# Antibody mutations against a DNA ligase BRCT domain

The target is the BRCT domain of DNA ligase from Baumannia cicadellinicola subsp. Homalodisca coagulata.

Target sequence: EKNNYFSGKNIVFTGTLAFLSREEAIDMLIALGARIRSSVSSKIDLLIAGKNTGFKLTKAKQLQIKIIEEAEFYQILGIR

Starting antibody Fv, numbered sequentially along each chain: VH: QVQLVQSGAEVKKPGASVKVSCKASGYNFTSFFMNWVRQAPGQGLEWMGWIFPKSGPTDYAQKVQGRVTMTADTSTSTAYMDLRSLRSDDTAVYYCARNLPGLSPYTMAVWGQGTTVTVSS VL: DIVMTQTPLSLSVTPGQPASISCKSSQSLLNIGGKTYLYWYLQKPGQPPQLLIYEVSNRASGVPDRFSGSGSGTDFTLKISRVEAEDVGIYYCMQGLRSPPTFGQGTKVEIK

Predicted structure:
């Protein structure tokens, strides 16, 4: 069923995650029906920010893309 | 026809280890969380941890952290729970339980039949 | 850990009569994504647990409509509109908001 927060969203990661690797987080999101993108554009629905972020975070703010941090990401997933 | 079939009962002495298997069929094994839940005789349910088989991340209950390892073999669609340094209070029925697709890992809709582990001297 | 408290711990019901089980959590189960992570399981004698209700009020596949869940925040209720012999067992509420997920102590339902 596609009744989850991430289903159908175009999602970009930036920075380093402390609990999951980026690969692990991506695998979970794909299983939930999300689409993972490598760059920030106006088509991005959500940016997930870890630590030591860079240009992607700045660009997402400029485009007014919804940003959530790692702790919030886990809370929505229901894993921490 | 989603099904989880667990390995048979085990009798162990304190200090030993046990490895319980959970063979999955009827769905894409790599795309769902597998939980392990135990139930001591006459007691309620206690969550032990989960594994996400595709990439292998796990989360364990604090009570068993350091003694438990959960693994998955994607080629045989089998999850394993290895509990080491067994104590008498590890005597329980151990269940594997798969979540519902697209929902939280803890939406445990499909359960194995249970594996009784008895730890006694 | 979030503590889940069920009342009553035991319930003896005449067949065909309603039953109600209360579950209270030590903190709100509403997550920031707008879902409430409260679940109900039934464990029939000699069987593994089975999921009855997920996210407060959604019945799992194959669960009869005589089972309903309600509540919000910290206070939740499972109702059985007409108890049948096959409903005998132990009912557990569970929170799935924070690791570790935790269960209530169970409510044993039996036919008198």

Every structure and outcome here is a computed prediction, with no binding measured.

## Trial 1: heavy-chain p.Pro57Arg

Heavy-chain p.Pro57Arg, in CDR-H2, is a predicted loss. In the parent, the best design so far, the compact proline ring rests against target Leu20, Glu24 and Met28. The arginine variant cannot be placed confidently, leaving the cause uncertain.

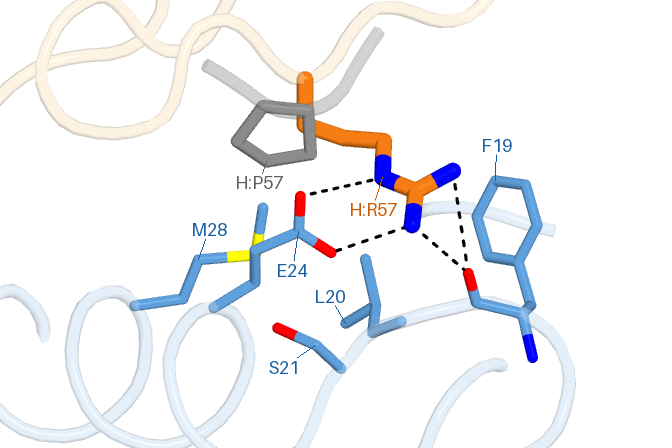
Heavy-chain p.Pro57Arg, with the old side chain gray, the new one orange, and target residues including Leu20, Glu24 and Met28 blue. Throughout, dashed lines are the polar contacts of just the one model drawn; the discussion ignores those that don't recur across predictions.

## Trial 2: light-chain p.Gly96Leu

Light-chain p.Gly96Leu, in CDR-L3, gives a poorer predicted binder. Glycine only grazes target Gly78, and the variant has no reliable binding geometry. The loop may need glycine's small size or backbone freedom.

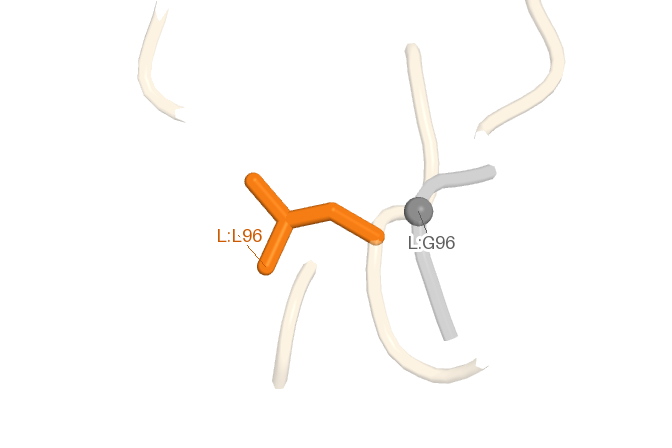
Light-chain p.Gly96Leu, with no target residue near enough to draw.

## Trial 3: heavy-chain p.Trp50Ile, p.Phe52Lys, p.Leu103His; light-chain p.Ser99Val

Together, these four mutations are predicted to be harmful. In the parent's CDR-H2, Trp50 covers target Met28 and Ile79, while Phe52 meets target Asp27 and Met28. Heavy-chain Leu103 skims target Asn3 and Leu32, and light-chain Ser99 lies against target Arg80. The new contacts are uncertain. Removing two aromatic rings from around a methionine is plausibly costly, but no mutation can be singled out.

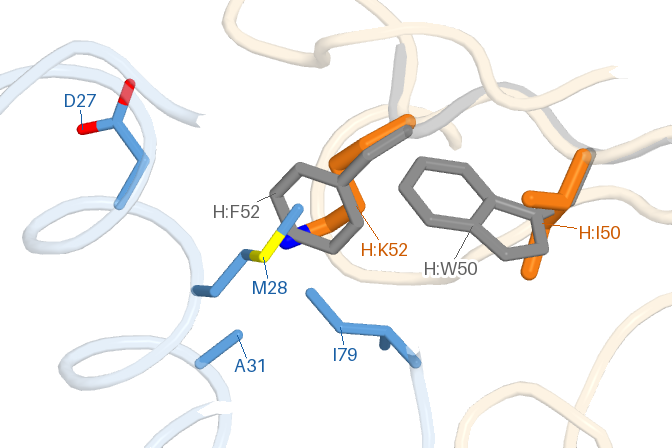
Heavy-chain p.Trp50Ile and p.Phe52Lys, overlaid on the parent's pose, with target Asp27, Met28, Ala31 and Ile79.

## Trial 4: light-chain p.Lys35Glu

The CDR-L1 charge reversal p.Lys35Glu is a predicted loss against this parent. Lysine donates a hydrogen bond to the backbone of target Asn3. A glutamate side chain cannot do the same, and no dependable structure shows what it does instead.

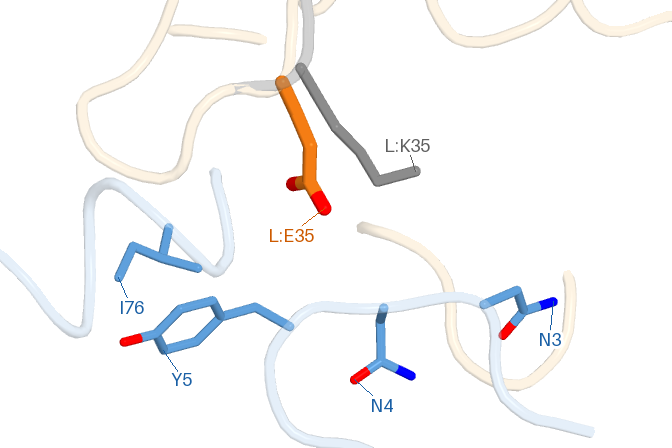
Light-chain p.Lys35Glu beside target Asn3, Asn4, Tyr5 and Ile76.

## Trial 5: heavy-chain p.Gly102Tyr

Heavy-chain p.Gly102Tyr, in CDR-H3, yields a better predicted binder and is carried forward. Glycine offers only a hydrogen bond from its backbone to target Asn4. Tyrosine keeps that bond and settles against target Asn3, Ala31, Leu32 and Gly33. The benefit probably comes from covering surface that glycine cannot reach.

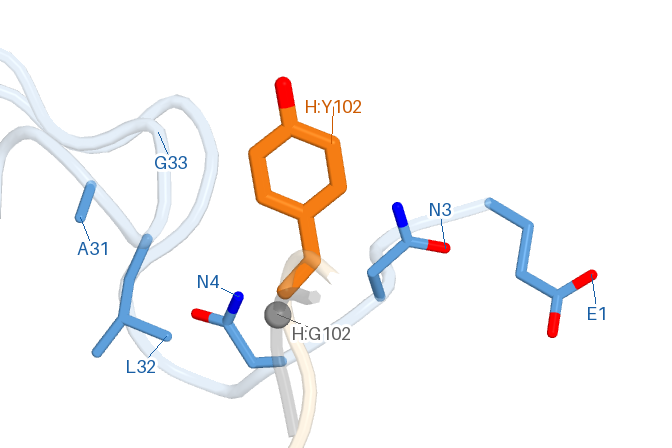
Heavy-chain p.Gly102Tyr with target Asn3, Asn4, Ala31, Leu32 and Gly33.

## Trial 6: light-chain p.Gly96Ile

Light-chain p.Gly96Ile is a large predicted loss. The parent's glycine makes only marginal contact with target Gly78, and the isoleucine variant finds no convincing fit. Two bulky replacements now suggest that this part of CDR-L3 has little room, however sparse its contacts.

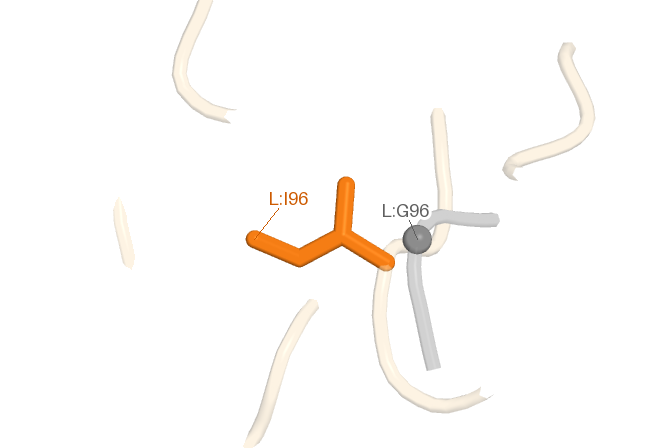
Light-chain p.Gly96Ile, with no target residue within drawing range.

## Trial 7: heavy-chain p.Pro105Ile; light-chain p.Ile32Leu, p.Leu97Val, p.Ser99Arg

This combination is a far better predicted binder and becomes the parent. In CDR-L3, Ser99 only brushes target Gly78, Ile79 and Arg80, whereas Arg99 lies against target Arg80 and makes a backbone-to-backbone hydrogen bond with target Gly78. Light-chain Leu32 keeps isoleucine's contacts with target Glu72 and Ile76 and adds Gln75. Light-chain Val97 stays peripheral, and heavy-chain Ile105 meets target Ile79 more loosely than proline does.

Elsewhere, heavy-chain Phe33 reaches target Leu32, heavy-chain Asp59 bonds to the backbone of target Arg80, and heavy-chain Tyr102 adds a backbone-to-backbone bond with target Asn4. Light-chain Tyr37 loses its bond to the backbone of target Ile76. The interface seems to resettle broadly, and the credit belongs to the group.

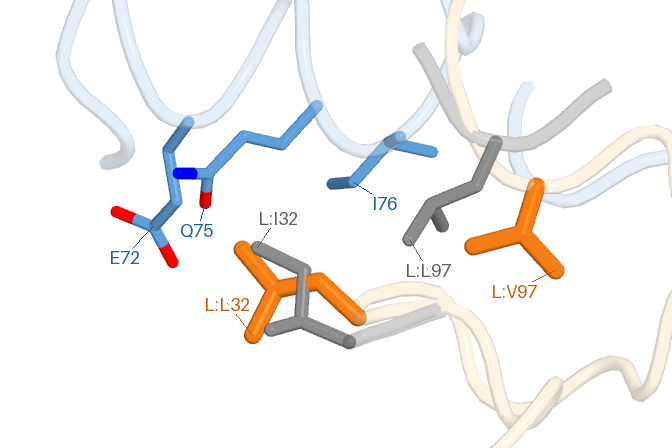
Light-chain p.Ile32Leu and p.Leu97Val with target Glu72, Gln75 and Ile76.

## Trial 8: heavy-chain p.Pro57Arg, p.Leu100Gln, p.Leu103Val, p.Ala109Asp

These four mutations make a poorer predicted binder. Heavy-chain Arg57 keeps proline's contacts with target Glu24 and Met28, adding a salt bridge to Glu24, contact with Leu20 and a hydrogen bond to the Phe19 backbone. In CDR-H3, position 103 shifts from target Lys2 to Asn3, while positions 100 and 109 have no lasting contact before or after.

However, heavy-chain Phe33 leaves target Leu32, and heavy-chain Asp59 loses its bond to target Arg80. Light-chain Arg99 gains contact with target Ile79 but loses its bond to Gly78. Attractive local chemistry may be outweighed by losses elsewhere.

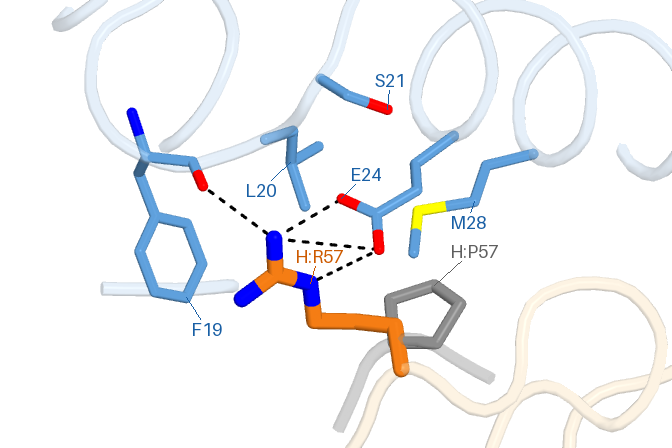
Heavy-chain p.Pro57Arg with target Phe19, Leu20, Glu24 and Met28.

## Trial 9: heavy-chain p.Tyr102Leu

Heavy-chain p.Tyr102Leu is predicted to be harmless but brings no clear advantage, so tyrosine stays. Leucine preserves the backbone bonds to target Asn4 and contact with Leu32, exchanging Ala31 and Gly33 for Asn3. Heavy-chain Leu103 also leaves target Lys2. An aromatic ring appears unnecessary here when another sizeable side chain covers the patch.

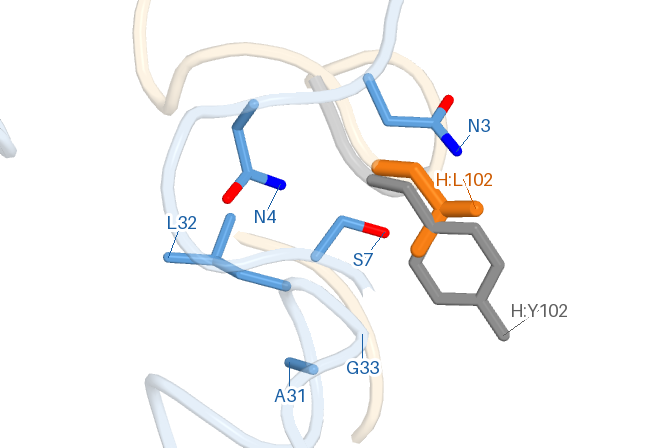
Heavy-chain p.Tyr102Leu near target Asn3, Asn4, Ala31, Leu32 and Gly33.

## Trial 10: light-chain p.Val97Leu, p.Arg99Ser

Restoring these two starting CDR-L3 residues is predicted to be very harmful. Either residue at position 97 merely skims target Gln75 and Gly78. Light-chain Ser99 retains the backbone bond with target Gly78 but lacks arginine's contact with Arg80. On the heavy chain, Asp59 loses its bond to target Arg80, Pro57 leaves target Met28, and Leu103 leaves target Lys2. The contacts point toward position 99, although the two reversions are not separated.

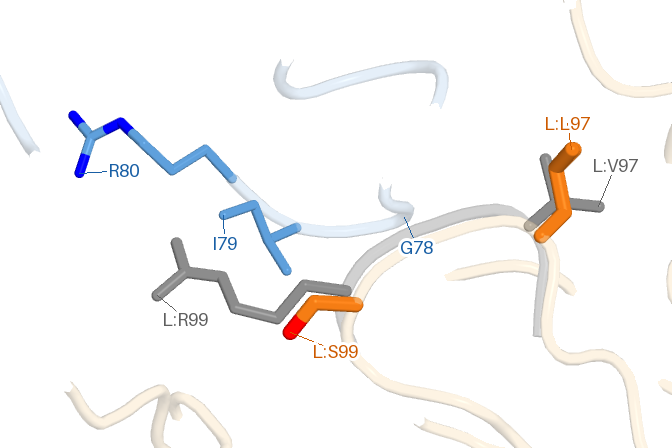
Light-chain p.Val97Leu and p.Arg99Ser with target Gly78, Ile79 and Arg80.

## Trial 11: heavy-chain p.Asp59Tyr

With p.Asp59Tyr in CDR-H2, the antibody is a much poorer predicted binder. Aspartate accepts a hydrogen bond from the backbone of target Arg80, while tyrosine's contacts are unresolved. A short, acidic side chain probably suits this spot better than a bulky neutral ring.

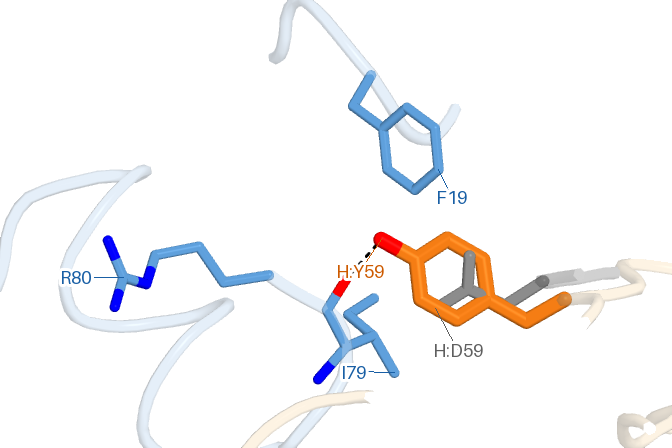
Heavy-chain p.Asp59Tyr beside target Phe19, Ile79 and Arg80.

## Trial 12: heavy-chain p.Phe33Leu

A large predicted loss follows from p.Phe33Leu in CDR-H1. Phenylalanine presses against target Met28 and Leu32, and the leucine variant has no trustworthy placement. Hydrophobicity alone seems insufficient, perhaps because this patch needs the ring's reach and flat face.

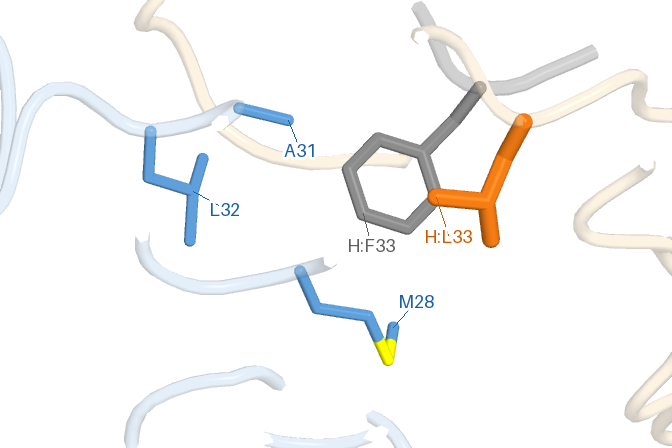
Heavy-chain p.Phe33Leu with target Met28, Ala31 and Leu32.

## Trial 13: light-chain p.Lys35Glu, p.Tyr37Arg

This CDR-L1 pair is a predicted gain, and both mutations are kept. Light-chain Glu35 trades lysine's bond to the target Asn3 backbone for one to the Tyr5 backbone, and nestles against target Asn4 and Tyr5. Light-chain Arg37, like tyrosine, scarcely reaches target Ile76. The backbone of light-chain Leu32 gains a hydrogen bond to target Gln75 as light-chain Asn31 loses one.

Alone on an earlier parent, p.Lys35Glu is predicted to be harmful. The nearby arginine may balance its charge, but the intervening mutations could also explain the difference.

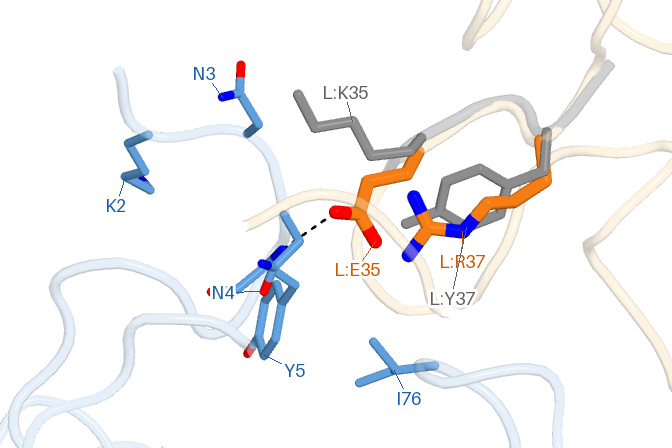
Light-chain p.Lys35Glu and p.Tyr37Arg with target Asn3, Asn4, Tyr5 and Ile76.

## Trial 14: light-chain p.Arg98Gln

Light-chain p.Arg98Gln, in CDR-L3, is predicted to be neutral, and the parent stands. Both residues make only glancing contact with target Gly78, suggesting that the positive charge contributes little.

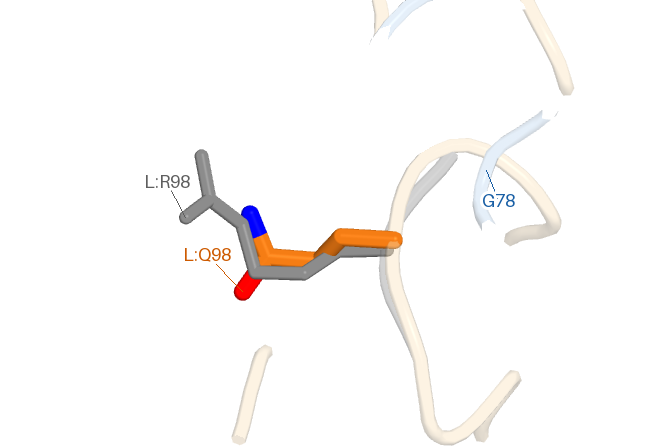
Light-chain p.Arg98Gln near target Gly78.

## Trial 15: heavy-chain p.Trp50Gln, p.Thr58Leu

Together these CDR-H2 mutations produce a predicted loss. Heavy-chain Gln50 gives up tryptophan's contacts with target Met28 and Ile79, although heavy-chain Leu58 reaches Met28 where threonine does not. Heavy-chain Pro57 also leaves target Glu24 and Met28, and heavy-chain Asp59 loses its bond to target Arg80. The leucine contact apparently cannot compensate.

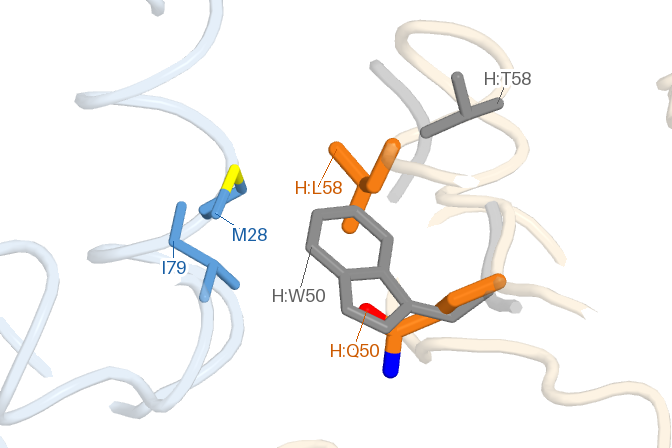
Heavy-chain p.Trp50Gln and p.Thr58Leu with target Met28 and Ile79.

## The final design

The overall best is the design from trial 13, a far better predicted binder than the start, with a confidently modelled interface. It carries heavy-chain p.Gly102Tyr and p.Pro105Ile, and light-chain p.Ile32Leu, p.Lys35Glu, p.Tyr37Arg, p.Leu97Val and p.Ser99Arg.

Final sequence: VH: QVQLVQSGAEVKKPGASVKVSCKASGYNFTSFFMNWVRQAPGQGLEWMGWIFPKSGPTDYAQKVQGRVTMTADTSTSTAYMDLRSLRSDDTAVYYCARNLPYLSIYTMAVWGQGTTVTVSS VL: DIVMTQTPLSLSVTPGQPASISCKSSQSLLNLGGETRLYWYLQKPGQPPQLLIYEVSNRASGVPDRFSGSGSGTDFTLKISRVEAEDVGIYYCMQGVRRPPTFGQGTKVEIK

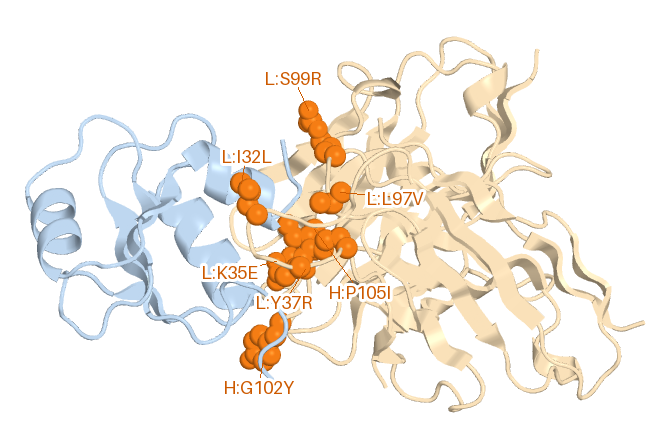
The final complex, with the target pale blue, the binder pale orange and side chains differing from the start as orange spheres.

## What this target wants

The predictions favor aromatic side chains at heavy-chain 33, 50 and 52, surrounding target Met28 and reaching Ala31, Leu32 and Ile79. Of these, only heavy-chain Phe33 is tested alone. Nearby they favor compact heavy-chain Pro57, while untested heavy-chain Lys54 forms a salt bridge with target Asp27. At heavy-chain 102, tyrosine or leucine covers target Leu32 while the binder's backbone bonds to target Asn4.

At target Arg80, the favored partners are heavy-chain Asp59 and light-chain Arg99, the latter accompanied by light-chain Val97. Heavy-chain Tyr106 and light-chain Asn31 bond to the backbones of target Gly78 and Ile76, respectively, and light-chain Leu32 rests on the adjoining helix. Light-chain Glu35 engages the backbone of target Tyr5, but is supported only alongside light-chain Arg37 in the later parent.

The predictions disfavor bulk at light-chain 96, tyrosine at heavy-chain 59, removal of the rings around target Met28, and new contacts that come at the expense of those at the target's C-terminal end.